Student: The target is a TusA family sulfurtransferase from Gilvimarinus: MTKIDPSSSLPSATLVDARQLRCPMPLLRAKQAMRPLAVGDQIEVRATDAGSVRDFHAYVQLAGHQMIEFIDMGDEYVYLIEKGGAV

The starting nanobody is: QVQLVESGGGLVQAGGSLRLSCAASERTSSIVQMGWFRQAPGKEREFVAAILLDLPYTDYADSVKGRFTISRDNNKNTISLQMNSLKPEDTAVYYCAASEEEGYSTAVGFYDHWGQGTQVTVSS

This is the structural model for those sequences.
């Protein structure tokens, strides 16, 4: 699946590059990126570790965030996650 | 200042079980990781298990996978180590540890805070 060119007028998410990192490093980078954001702000995480699929779905539930979009591109995964309120 | 207090050590027959606990005197937002290490006489302190705070990740040394389980009590600042199918080679002093450093590591030097240790002795 091909990601749409971000030159559109859509709200931008904070990019989190976690490609070629093994668990738990993608989660740690996502948590760090979320820290300064407001509720409703979004991150876009790119990861290549297949274990990240389970990890990010568990992470959004644990943290009270929302998975807006998940794309499995075969050898890369993209997660669009919206920051939620405290659980 | 964070203080860590271990409990639950003791003497057990091979094949038996023990549950270790580690209570933190306080939890700060800067603590990222907690874990268990062990040291047998004449050996270096070695990694046993780790858990990330606020993230769904645990890790284990290969020698304990499938036998030991690290967990966190959500209602208390306590982590636990359930040790099943214990073997004489598990005999050691077990230490609770915590790190404020961002990232993840199983190296002894990554951890900033240590407990005093609790003895586990497994007889054959």
């Amino acid at each position: 699946m091909t990601k749409i060119d971000p030159s559109s007028s859509l709200p931008s998410a904070t990019l989190v590059d976690a490609r070629q990192l093994r668990c738990p490093m993608p989660l740690l980078r996502a948590k760090q990126a979320m820290r300064p954001l407001a509720v409703g702000d979004q991150i876009e995480v790119r990861a290549t570790d297949a274990g990240s699929v389970r990890d990010f779905h568990a992470y959004v539930q644990l943290a009270g965030h929302q998975m807006i979009e998940f794309i499995d591109m075969g050898d890369e995964y993209v997660y669009l996650i919206e920051k939620g309120g405290a659980v | 200042q964070v203080q860590l207090v271990e409990s639950g050590g003791g003497l057990v027959q091979a094949g038996g079980s023990l549950r270790l606990s580690c209570a933190a005197s306080e939890r700060t937002s800067s603590i990222v990781q907690m874990g268990w290490f062990r040291q047998a006489p004449g050996k270096e302190r070695e990694f046993v298990a780790a858990i990330l705070l606020d993230l769904p990740y645990t890790d284990y040394a290969d020698s304990v996978k499938g036998r030991f389980t690290i967990s966190r009590d959500n209602n208390k600042n306590t982590i636990s180590l359930q040790m099943n199918s214990l073997k004489p080679e598990d005999t050691a002093v077990y230490y609770c540890a915590a790190s404020e450093e961002e990232g993840y590591s199983t190296a002894v030097g990554f951890y900033d805070h240590w407990g005093q240790g609790t003895q586990v002795t497994v007889s054959s």

Tutor: All structures and binding outcomes here are predictions, with no experimental measurements behind them.

Student: Numbering sequentially along each chain, the first design has V32I and Y104E. The binder's Val32 has no steady contact, and its Tyr104 rests on target Pro24. Does binding improve?

Tutor: No, predicted binding is far worse, with no reliable pose. Losing the ring against proline may matter, but either mutation could be responsible. The start remains the parent sequence.

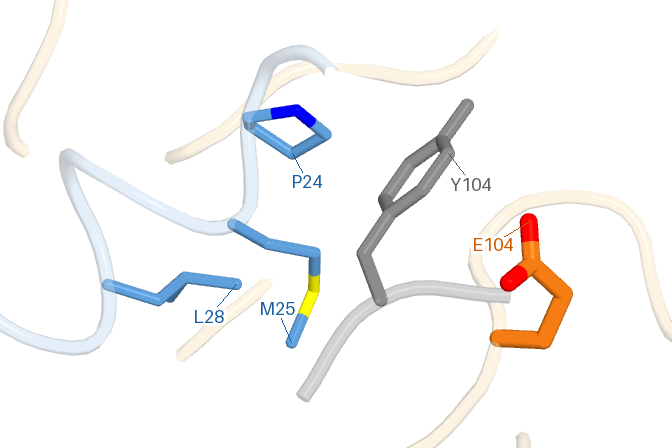
Y104E overlaid on the parent pose near target Pro24, Met25 and Leu28, with the old side chain gray, the new orange and target residues blue. Each close-up shows one of several predicted models, with close polar atoms joined by dashes; the description keeps to bonds found in a majority of the models.

Student: L52K and L55F are in CDR2, where Leu52 touches target Pro24, and Leu55 meets target Leu27, Leu28, Lys31 and Tyr59. Is this a worse binder than the parent?

Tutor: Yes, much worse in the prediction, and its placement is uncertain. A charge or a bulkier ring could each disturb this largely nonpolar patch.

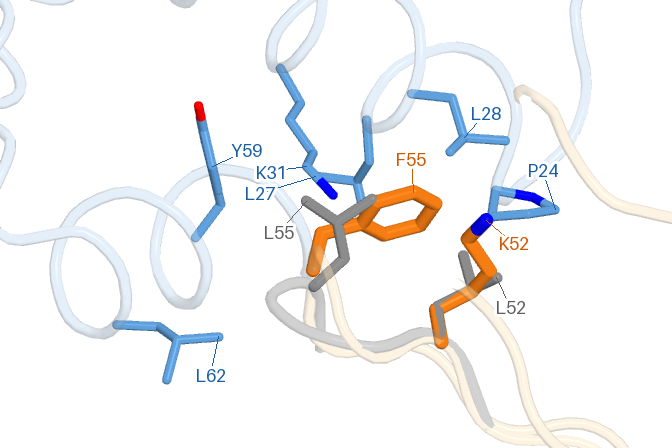
L52K and L55F overlaid on the parent pose near target Pro24, Leu27, Leu28 and Tyr59.

Student: Tyr57 lies against the target's loop at Cys23 and Pro24, and Glu102 forms a salt bridge with target Arg35. Do Y57F and E102D push affinity up or down?

Tutor: Up, by prediction, so this becomes the parent sequence. Phe57 keeps both loop contacts without the hydroxyl, while the shorter Asp102 trades the salt bridge for contact with target Gln32. These contacts don't reveal which mutation helps.

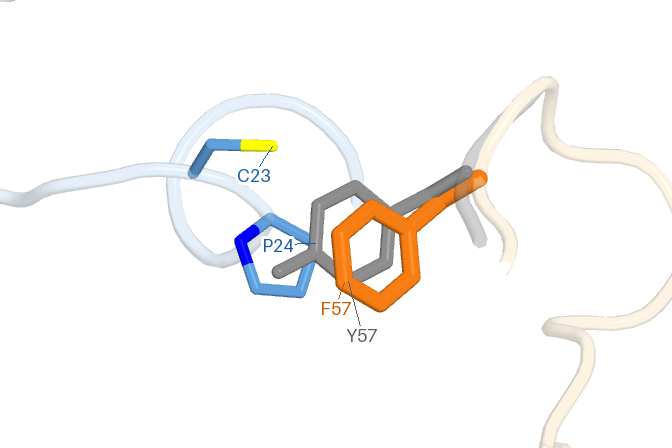
Y57F beside target Cys23 and Pro24.

Student: Pro56 sits against target Leu27, Ala58 and Tyr59, and Tyr104 against target Pro24. Is the P56V, Y104W variant the better binder?

Tutor: No, it is predicted to be far worse, with no dependable pose. Valine may loosen a loop that proline stiffens, or tryptophan may be too large.

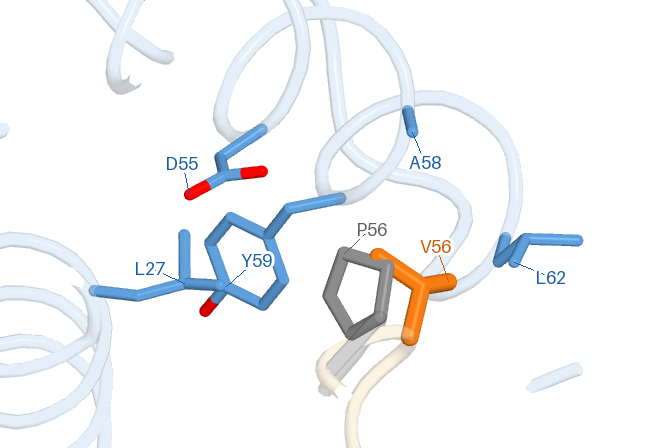
P56V near target Leu27, Ala58 and Tyr59.

Student: Gly103 in CDR3 only grazes target Met25 and Leu28. Does G103E improve recognition?

Tutor: Yes, predicted recognition improves, and G103E joins the parent sequence. Glu103 packs against target Met25, so its methylene groups probably supply contact that glycine cannot.

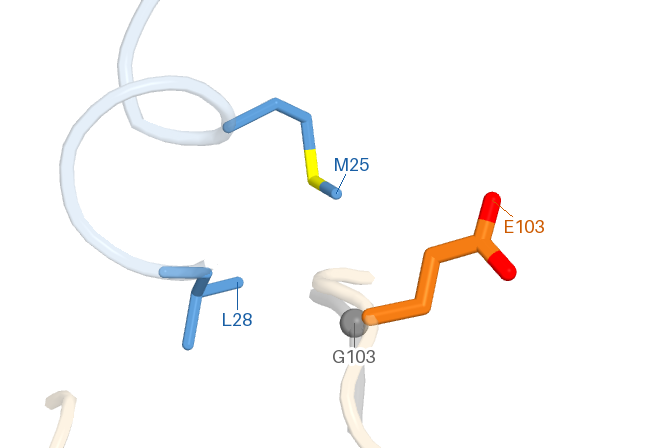
G103E beside target Met25 and Leu28.

Student: Does L55D, replacing the leucine among target Leu27, Leu28, Lys31 and Tyr59, strengthen binding?

Tutor: No, predicted binding falls sharply and no clear pose emerges. Despite the nearby lysine, aspartate probably pays heavily to shed water among nonpolar neighbours. The parent stays.

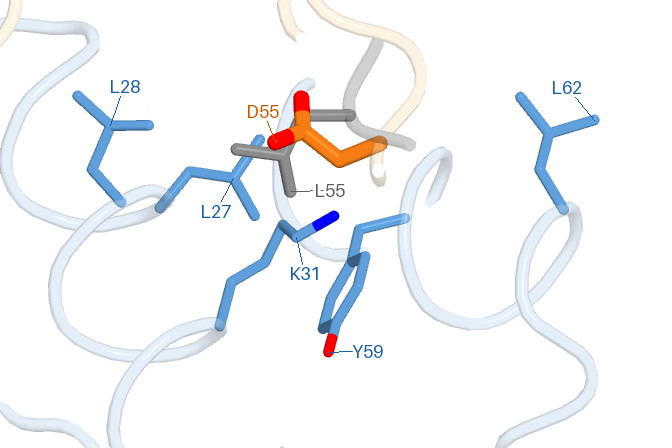
L55D near target Leu27, Leu28, Lys31 and Tyr59.

Student: Leu52 now touches target Pro24 and Leu28. Is the binder worse after L52V?

Tutor: Yes, far worse by prediction. Val52 hardly reaches either residue, and a new hydrogen bond from binder Asp102 to target Gln32 doesn't compensate. Being hydrophobic seems insufficient here without leucine's reach.

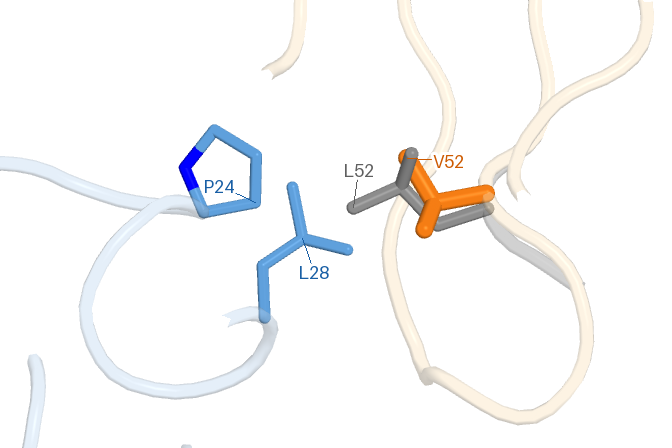
L52V beside target Pro24 and Leu28.

Student: Asp54 makes a salt bridge with target Lys31, and Tyr104 contacts target Pro24. Which way do D54N and Y104R move affinity?

Tutor: Steeply down in the prediction, with no settled pose. Asparagine gives up the charge pairing and arginine gives up the ring, so both are suspects.

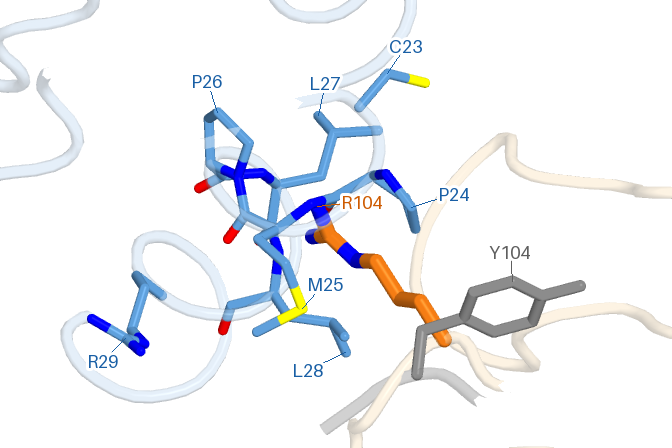
Y104R overlaid on the parent pose near target Pro24, Met25 and Leu28.

Student: L55S puts a small, neutral residue where leucine meets target Leu27, Leu28, Lys31 and Tyr59. Is this variant better?

Tutor: No, it is predicted to be much worse and cannot be placed reliably. Since serine suffers as aspartate does, lost hydrophobic packing is a likelier explanation than charge alone.

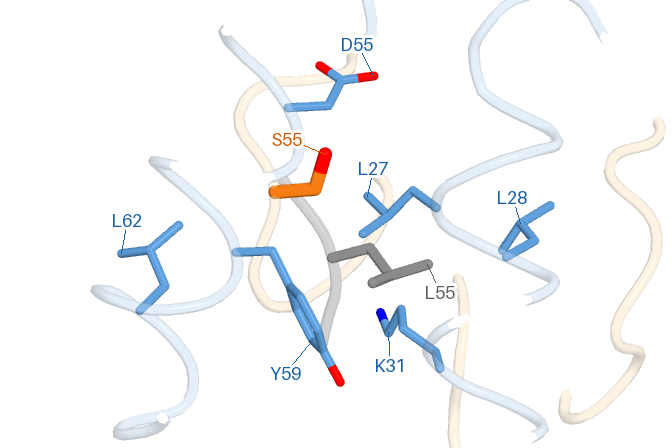
L55S near target Leu27, Leu28, Lys31 and Tyr59.

Student: Asp102 rests against target Gln32. Does D102T improve recognition?

Tutor: No, predicted recognition is about the same, and the parent keeps Asp102. Threonine also touches Gln32, suggesting this contact needs no negative charge.

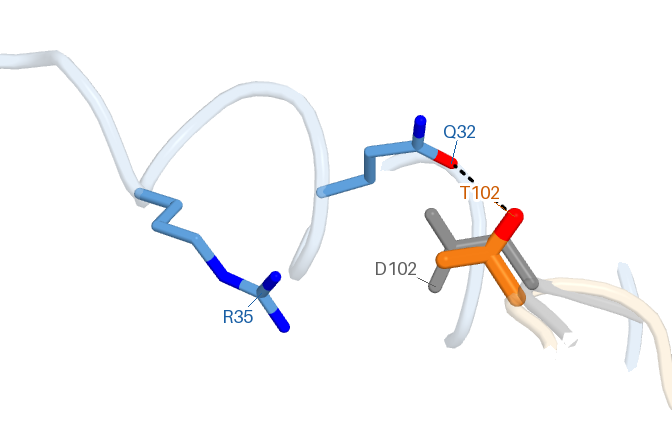
D102T near target Gln32 and Arg35.

Student: L55I changes the leucine against target Leu27, Leu28, Lys31 and Tyr59, and Y104K the tyrosine on target Pro24. Do they help binding?

Tutor: No, modelled binding is far weaker, with no trustworthy pose. Isoleucine branches nearer the backbone and may fit poorly, but lysine replacing the ring could equally explain it.

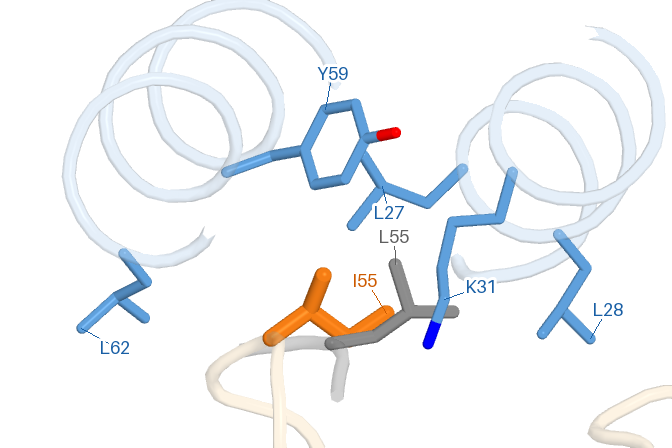
L55I near target Leu27, Leu28, Lys31 and Tyr59.

Student: Leu53 hydrogen-bonds through its backbone to target Lys31, while Tyr104 leans on target Pro24. Is the binder worse after L53R and Y104S?

Tutor: Yes, it is predicted to bind far worse, and its position is unresolved. Arginine may repel the target's lysine, or serine may leave the proline uncovered.

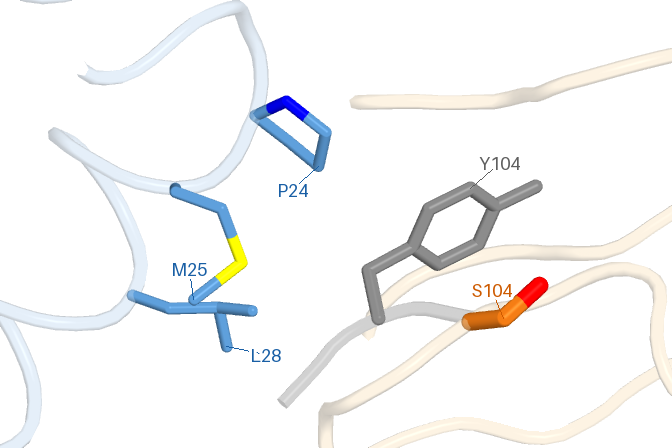
Y104S overlaid on the parent pose near target Pro24, Met25 and Leu28.

Student: Asp54 pairs with target Lys31, and Leu55 nestles among that lysine and target Leu27, Leu28 and Tyr59. Do D54E and L55F raise or lower affinity?

Tutor: They lower predicted affinity greatly, leaving no convincing pose. Glutamate preserves the charge, and L55F appears in both this design and an earlier poor one, so crowding by the ring is plausible, though not isolated.

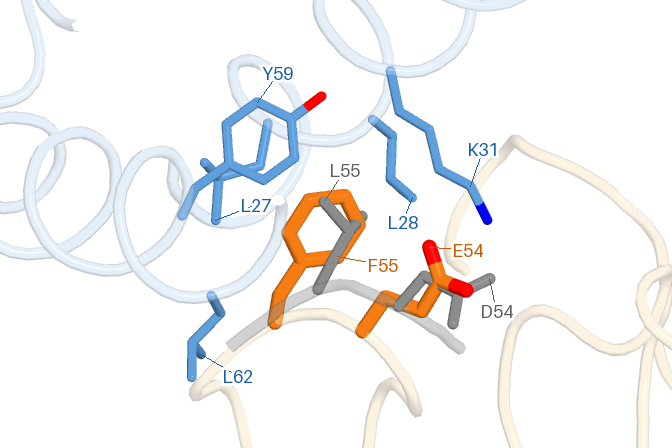
D54E and L55F near target Leu27, Leu28, Lys31 and Tyr59.

Student: Phe57 covers target Cys23 and Pro24. Is F57N the better binder?

Tutor: No, it is predicted to be far worse, without a reliable pose. Tyrosine and phenylalanine both offer this loop a broad aromatic face, which small, polar asparagine probably cannot replace.

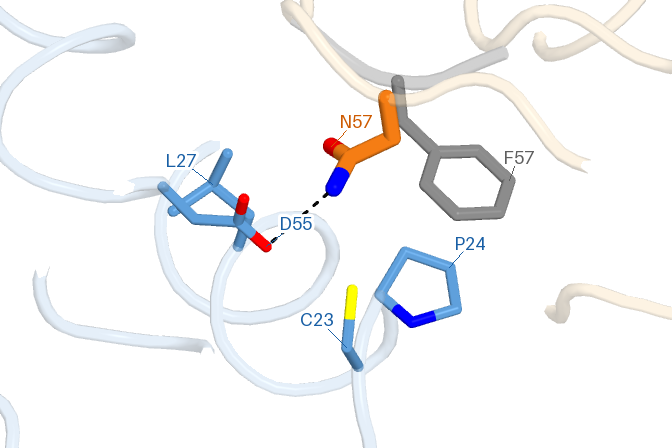
F57N near target Cys23 and Pro24.

Student: Leu52 contacts target Pro24 and Leu28, and Asp102 contacts target Gln32. Do L52A and D102E improve recognition?

Tutor: No, predicted recognition worsens greatly and the pose becomes uncertain. Alanine is the likelier cause, since valine already seems too short at 52, whereas the starting design accommodates Glu102.

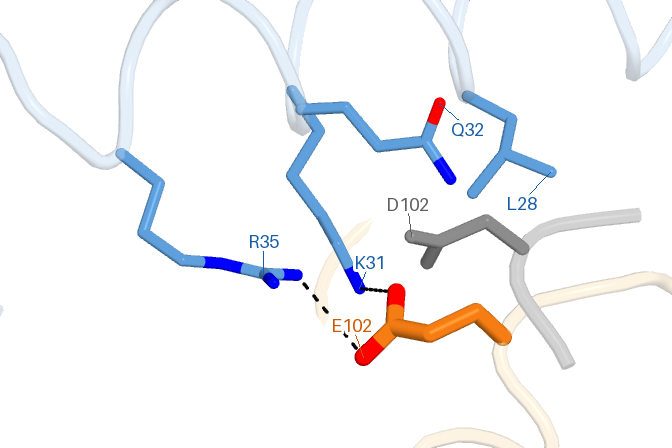
D102E near target Gln32 and Arg35.

Student: Do P56L and Y104I make it bind better? Pro56 touches target Leu27, Ala58 and Tyr59, and Tyr104 touches target Pro24.

Tutor: No, computed binding drops sharply, with no clear placement. Both replacements are hydrophobic, so shape or backbone geometry may matter at one or both sites.

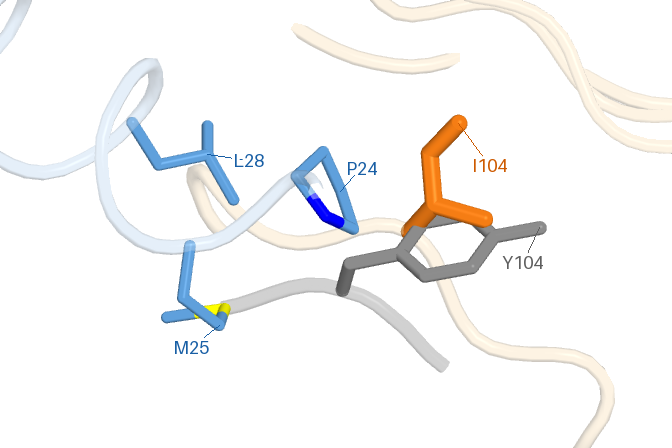
Y104I overlaid on the parent pose near target Pro24, Met25 and Leu28.

Student: P56W enlarges the residue against target Leu27, Ala58 and Tyr59, while Y104A shrinks the one on target Pro24. Is this binder worse?

Tutor: Yes, far worse in the prediction, and no pose is dependable. Tryptophan may crowd the target's helices, or alanine may leave a gap. The parent is unchanged.

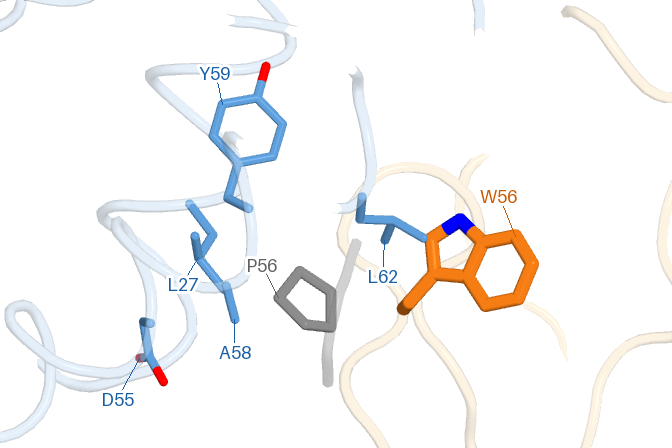
P56W overlaid on the parent pose near target Leu27, Ala58 and Tyr59.

Student: Leu53 has its backbone hydrogen bond to target Lys31, and Tyr111 in CDR3 has no steady target contact. Do L53V and Y111F push affinity up or down?

Tutor: Up, by prediction, and both are kept. Val53 retains the backbone bond and Phe111 still makes no steady contact, so the contacts don't explain the gain or assign it to either mutation.

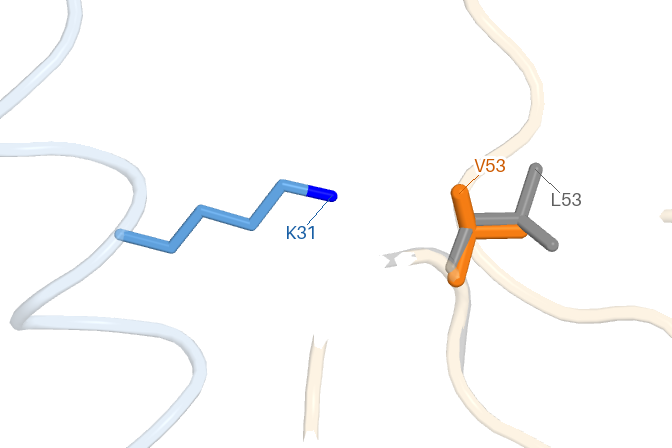
L53V beside target Lys31.

Student: Which design is best overall?

Tutor: That last one, carrying L53V, Y57F, E102D, G103E and Y111F. It is predicted to bind far better than the start, with a confidently modelled interface.

Its sequence is: QVQLVESGGGLVQAGGSLRLSCAASERTSSIVQMGWFRQAPGKEREFVAAILVDLPFTDYADSVKGRFTISRDNNKNTISLQMNSLKPEDTAVYYCAASEEDEYSTAVGFFDHWGQGTQVTVSS

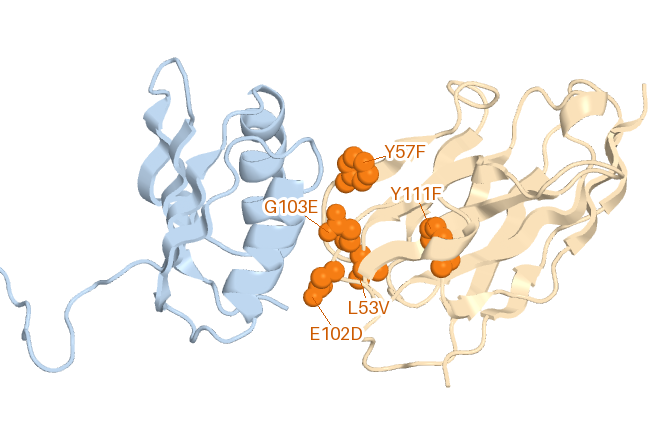
The final complex, with the target pale blue, the binder pale orange and side chains that differ from the start as orange spheres.

Student: What does this target want from a binder?

Tutor: The predictions favor a closely fitted, mostly nonpolar CDR2. Leu52 reaches target Pro24 and Leu28, Leu55 fits among target Leu27, Leu28, Lys31 and Tyr59, and an aromatic residue at 57 covers target Cys23 and Pro24. Single mutations argue against shortening 52 or putting small polar residues at 55 or 57.

They also favor keeping Pro56 against the target's helices, Tyr104 on target Pro24 and Asp54 for target Lys31, although these are only ever changed alongside other mutations. Position 53 bonds to that lysine through its backbone with either leucine or valine. In CDR3, glutamate is preferred to glycine at 103, against target Met25, while 102 accepts aspartate or threonine beside target Gln32. Above all, the predictions favor avoiding added charge or lost packing around the target's Pro24, Leu27 and Leu28.